The binder covers one face of a β-sheet, and the loops at its edges, on the iron-sulfur cluster assembly protein CyaY from Colwellia. This surface mixes exposed nonpolar and aromatic side chains with polar and charged ones.

Target sequence: MNDSQYNLLADEIILQIEEAIEDCGTDIDYEGVGGMLTLTFKSGSKVIINKQAPLQEIWVATKFNGHHFQCEDGQWTDKRGGGELWQFLSKAISIQADTEITISAG

The starting design is an 88-residue minibinder: RKYKFTDDDNYYWGFLLINVASDKLYKALADENGDFIPTEAKTPEEAAEKVKKKYPNATITPDYGDYVIELDGEKATLFPIPFKYEDQ

A model of the two together, with the target as the first chain:
Amino acid sequence: MNDSQYNLLADEIILQIEEAIEDCGTDIDYEGVGGMLTLTFKSGSKVIINKQAPLQEIWVATKFNGHHFQCEDGQWTDKRGGGELWQFLSKAISIQADTEITISAG
Amino acid sequence: RKYKFTDDDNYYWGFLLINVASDKLYKALADENGDFIPTEAKTPEEAAEKVKKKYPNATITPDYGDYVIELDGEKATLFPIPFKYEDQ
């Protein structure tokens, strides 16, 4: 994957996450600056999603853990325990928002 | 000092402290910034060296783009994150 393809896919997934958070029906604050998206929950805890362009990855940190996702065949996955990005995010967000939230590519 | 996570223009590298093995370890590593360890480093590698100087009894080893910090047999992850200080 070349750098232009990476940036297109990475910018797209970050935008899709923003839209999913906006539409999820739970009050989660979000802020995007540069290649970073920060979610802030009512508790004050955060989930941080950022581009890692030199590695062609998306890095995600939650209150408890963090993983590095790679794009394979149109899916962002981490084979070191993070699994599929949307499933990972849905799980982390549900825990930190203290309610069941499922987000996906819309 | 206030900060925000960003890689937009003149930024530094710090670490989020995650996967912390115990509350004892958390209290040993966290300060007024909670789970965030700021450094004025320009690379994650330089940031790790600054953390090693701050905690000379800890062992810090690279782990696939992150770092593992170990103190008294307990481990946590140093998750690299870019940030800037915010002026008041």

All structures and effects described here come from computation, with none measured by experiment.

At the outset, binder F5, I81 and P82 cover the patch formed by target M36 and I48, while binder F79 and P80 lie against target W59. Binder T6 and D7 meet target V33 and G35, binder I18 and N19 meet the target loop carrying F64 and N65, and binder Y64 and D66 reach target H68.

## Candidate 1: I81R

Predicted affinity decreases sharply with I81R. In the starting design, this strand isoleucine rests on target M36 and I48; with arginine, the binder cannot be placed reliably. A long, charged side chain probably fits poorly against these nonpolar residues.

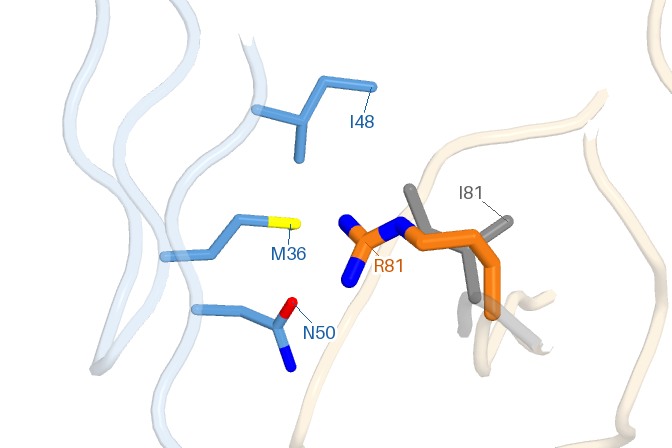
I81R beside target M36, I48 and N50, with the old side chain in gray, the new one in orange and target residues in blue. Each close-up shows one of several predicted models, with close polar atoms joined by dashes; the text follows the consensus of the predictions, so the two can differ.

## Candidate 2: T6I+D8W

The pair T6I+D8W ranks worse than the starting design. Both positions lie in a binder loop, where T6 packs against target V33 and D8 only grazes it. The candidate's binding geometry is uncertain, and the two effects cannot be separated here.

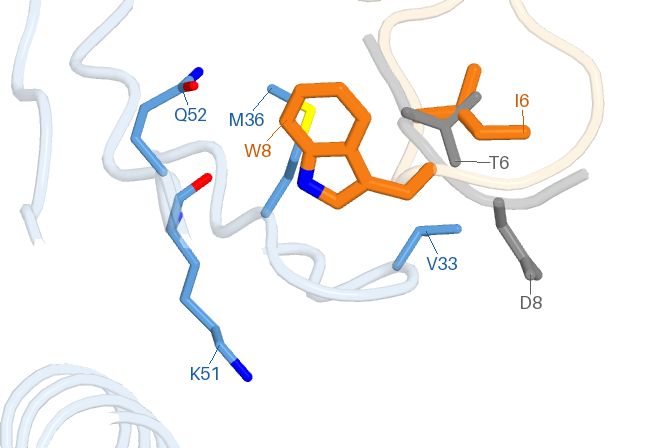
T6I+D8W laid onto the earlier pose, near target V33, M36, K51 and Q52.

## Candidate 3: T6I

On its own, T6I is expected to hurt. Isoleucine still touches target V33, but neighboring binder D7 loses its hydrogen bond to the backbone of target G35. The larger side chain may nudge the loop out of position.

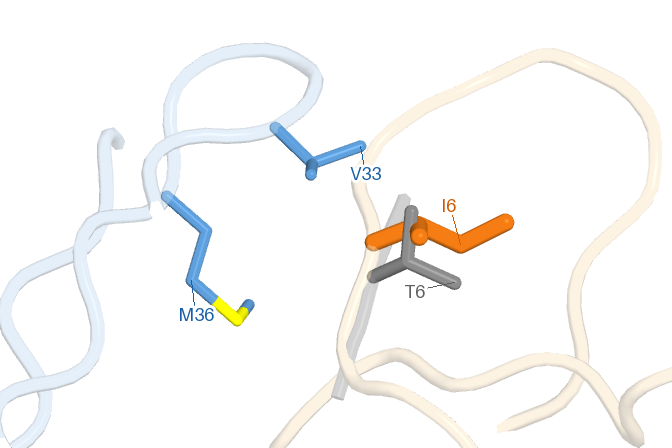
T6I with target V33 and M36.

## Candidate 4: F5Y+P80G

With F5Y+P80G, the modelled interaction gets weaker. These strand positions originally supply nonpolar contacts, F5 to target M36 and I48, and P80 to target W59. No dependable arrangement emerges afterward. An added hydroxyl near nonpolar atoms could be responsible, as could trading a rigid proline for flexible glycine.

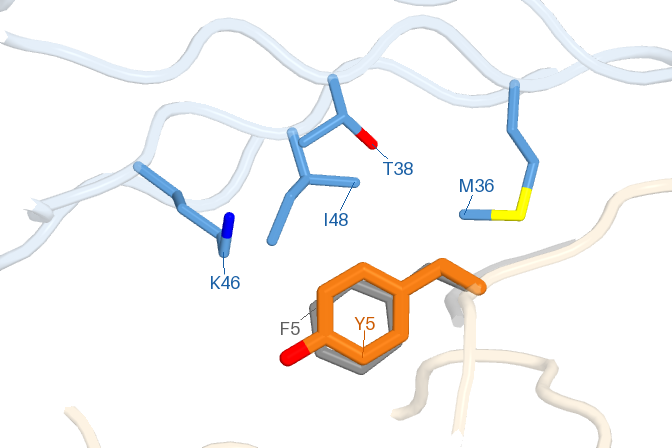
F5Y laid onto the earlier pose, near target M36, T38, K46 and I48.

## Candidate 5: P80Y+I81L

P80Y+I81L ranks far worse. The substitutions alter adjacent strand residues that cover target W59, M36 and I48, and the binder's placement becomes uncertain. Tyrosine adds bulk and leucine branches differently from isoleucine, so nonpolar character may be insufficient without a matching shape.

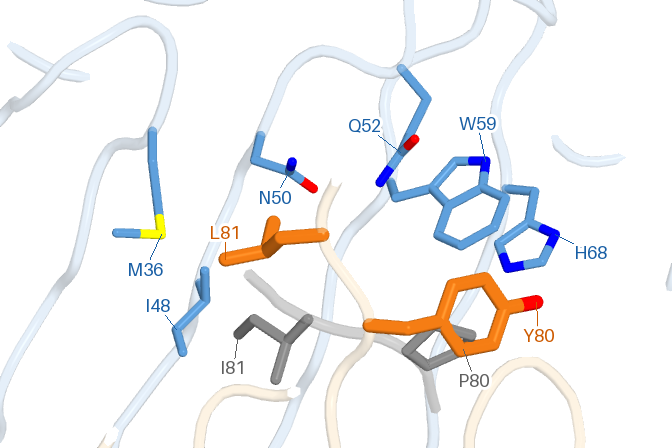
P80Y+I81L with target M36, I48 and W59.

## Candidate 6: F79N

A large decrease in predicted affinity follows F79N. From its binder strand, phenylalanine spreads across target W59, V60, A61 and G66. The small, polar asparagine presumably cannot replace that broad contact, and no convincing complex is obtained.

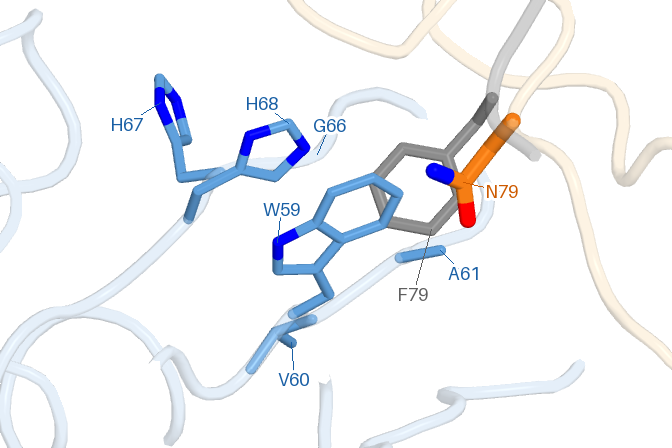
F79N with target W59, V60, A61 and G66.

## Candidate 7: I18V

I18V makes the modelled interaction much stronger. Isoleucine at this strand position contacts target N65, whereas valine contacts both F64 and N65. Valine keeps the β-branching that suits a strand but is one carbon smaller, which may let the target loop settle closer. This candidate becomes the current lead.

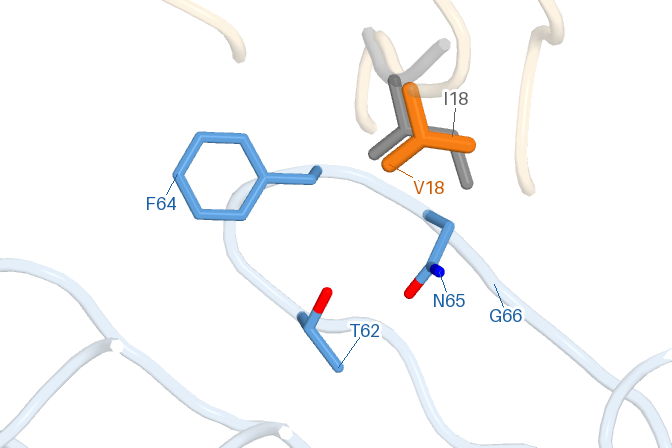
I18V with target T62, F64, N65 and G66.

## Candidate 8: D23E+K50A

Adding D23E+K50A leaves predicted affinity essentially unchanged. Both positions lie in binder helices and make no persistent contact with the target before or after, consistent with the neutral result. Neither substitution is kept.

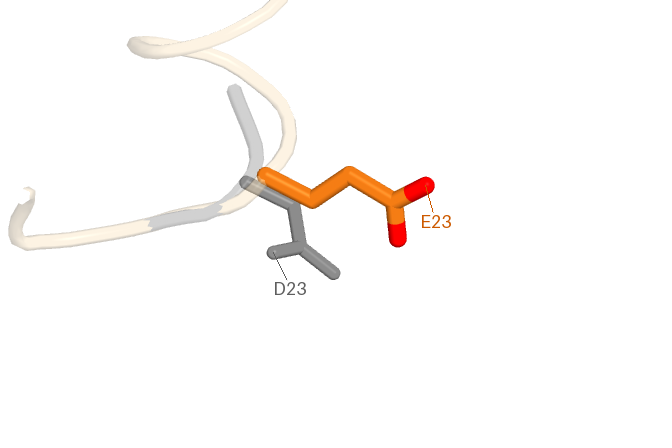
D23E, with no target residue close enough to be drawn.

## Candidate 9: G65H+I81A

Predicted affinity increases with G65H+I81A. Binder G65, in a loop, only brushes target W59 and H68. Histidine packs against both, reaches target L55 and hydrogen-bonds to target E57, so its polar ring appears well suited to this mixed site. Binder A81, meanwhile, gives up the contacts with target M36 and I48.

Elsewhere, binder T6 gains a hydrogen bond to the backbone of target V33, and binder L16 meets target I48. Binder Y64 exchanges its backbone hydrogen bond to target H68 for a bond to target E57, and binder F5 leaves target M36. Neither substitution is tested alone, and both join I18V in the current lead.

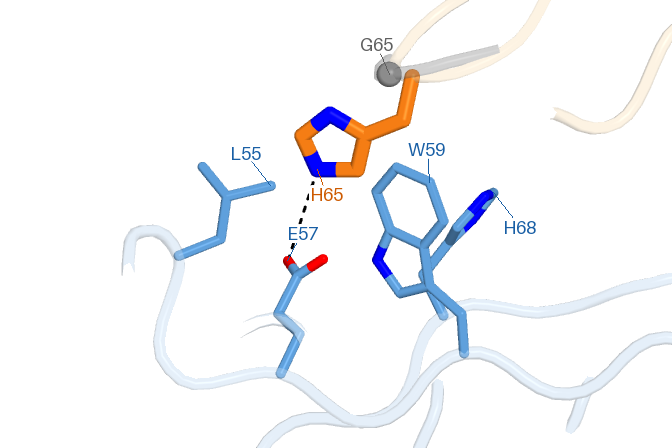
G65H with target L55, E57, W59 and H68.

## Candidate 10: D8K

D8K ranks about level with the current lead. The loop aspartate skims target V33 and G34, while lysine lies against V33. Neither the added contact nor the reversed charge seems to matter much, and D8 is retained.

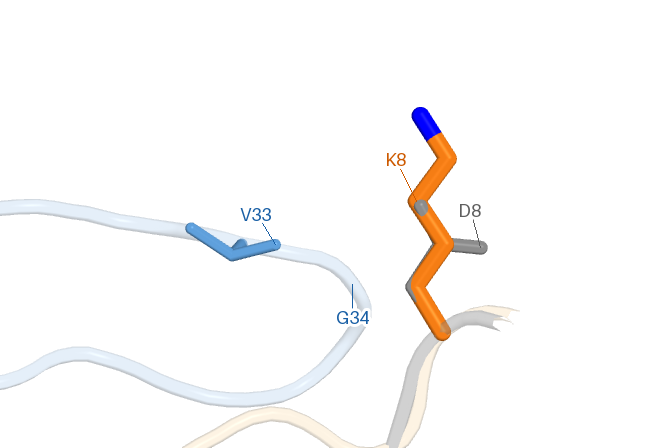
D8K with target V33 and G34.

## Candidate 11: V18E+F79L

V18E+F79L is expected to hurt greatly. In the current lead, V18 contacts target F64 and N65, and F79 spans target W59 to A61 and G66 to H68. The candidate has no trustworthy docked position. Partly burying a charge at position 18 or losing the flat ring at 79 could each be costly.

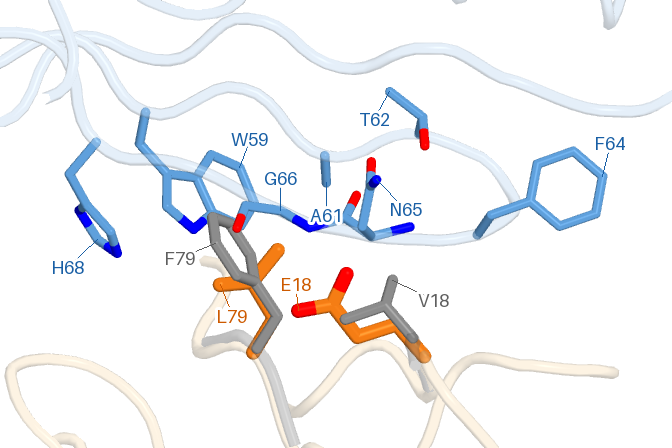
V18E+F79L with target W59, A61, F64 and N65.

## Candidate 12: D8R+P80D

The modelled interaction gets much weaker with D8R+P80D. How the binder sits is no longer clear. Because loop position 8 tolerates a positively charged lysine, suspicion falls on P80D, which replaces the nonpolar ring against target W59 with a carboxylate, though its effect is not isolated.

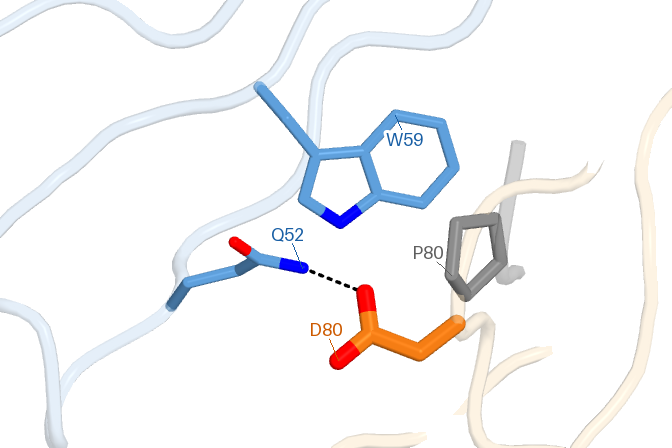
P80D with target Q52 and W59.

## Candidate 13: T6S+H65G

T6S+H65G ranks far worse than the current lead. Serine still touches target V33 but lacks the hydrogen bond to its backbone. Glycine forfeits the bond to target E57 and most of the histidine's packing. Binder Y64 also loses target E57 and H68, although binder F5 regains target M36. The result supports a role for H65, but T6S may share the blame.

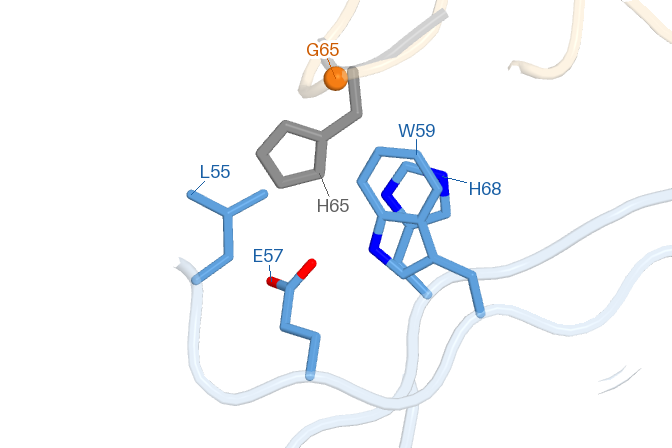
H65G with target L55, E57, W59 and H68.

## Candidate 14: L16E+Y64F

With L16E+Y64F, predicted affinity decreases steeply. Phenylalanine keeps the packing against target H68 and R80 but, lacking a hydroxyl, loses the hydrogen bonds to target E57 and Q70. Glutamate at strand position 16 lies against target I48 and A61, probably a poor setting for a charge. Binder T6 also loses its bond to target V33, while binder F5 recovers target M36. Either substitution could account for the decline.

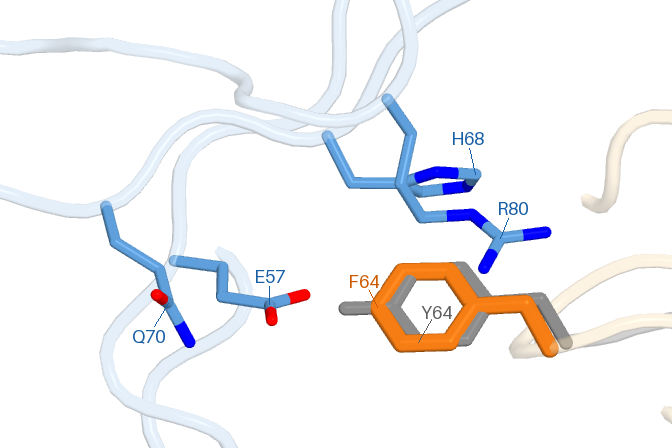
Y64F with target E57, H68, Q70 and R80.

## Candidate 15: F5Q+P82S

F5Q+P82S weakens the modelled interaction considerably. Glutamine trades packing against target I48 for a hydrogen bond to the backbone of target K51, and serine hardly reaches target M36, where the strand proline rested. The binder shifts: its N19 gains a backbone bond to target K63, but its T6 and D7 lose hold of target V33 and G35. The new polar bonds apparently do not make up for these losses.

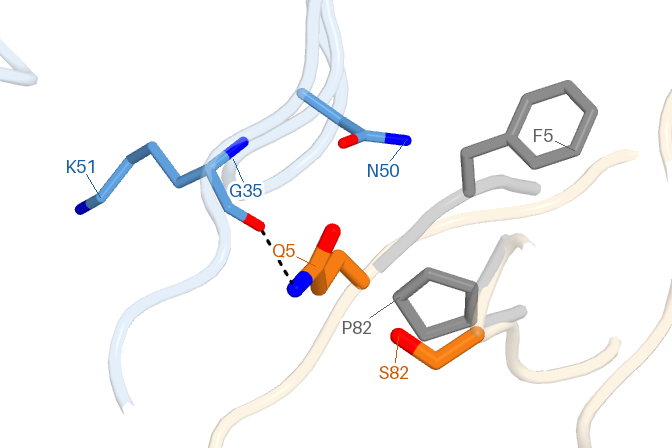
F5Q+P82S, with the old binder laid onto the new pose, near target G35, N50 and K51.

## Candidate 16: Y64W+H65W

The double substitution Y64W+H65W ranks far worse. Binder W65 keeps the same partners as histidine, including the hydrogen bond to target E57. Binder W64 retains only target R80, losing E57, Q70 and H68. The contacts point toward position 64, although two adjacent tryptophans may also crowd the loop.

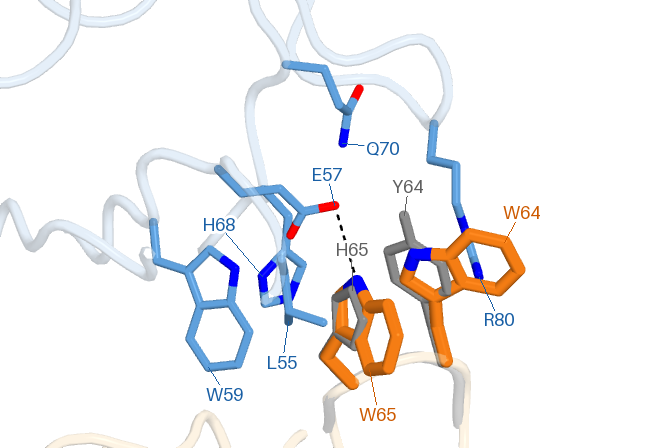
Y64W+H65W with target L55, E57, W59, H68, Q70 and R80.

## What the target favors

The best design overall is candidate 9, which carries I18V+G65H+I81A. It ranks far better than the starting design, and its interface is predicted with confidence.

Final sequence: RKYKFTDDDNYYWGFLLVNVASDKLYKALADENGDFIPTEAKTPEEAAEKVKKKYPNATITPDYHDYVIELDGEKATLFPAPFKYEDQ

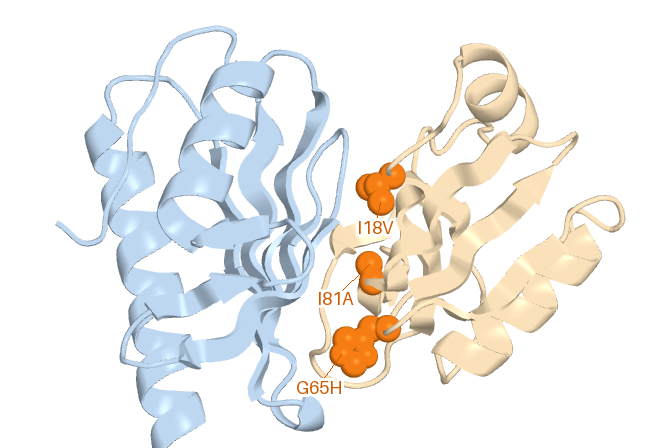
The final complex, with the target in pale blue, the binder in pale orange and the side chains of I18V+G65H+I81A as orange spheres.

The predictions favor nonpolar cover for the target's sheet: an aromatic F79 and a compact P80 against target W59, F5 and L16 against target I48, and P82 against target M36. Beside target F64 and N65, binder position 18 does better with valine than isoleucine. Position 81 can be as small as alanine, at least alongside H65.

Around this center, the predictions favor side chains that both pack and hydrogen-bond: Y64 toward target E57 and Q70, H65 toward target W59 and E57, and T6 toward target V33. Binder D7, N19 and D66 add bonds to target G35, F64 and H68, respectively, though none is varied here.

The clearest things to avoid are asparagine at binder position 79, arginine at 81 and isoleucine at 6. Paired substitutions suggest a wider caution against placing charged or polar groups on the nonpolar center, or enlarging residues that already fit. Changing helix residues away from the interface, or reversing the charge at position 8, is expected to make little difference.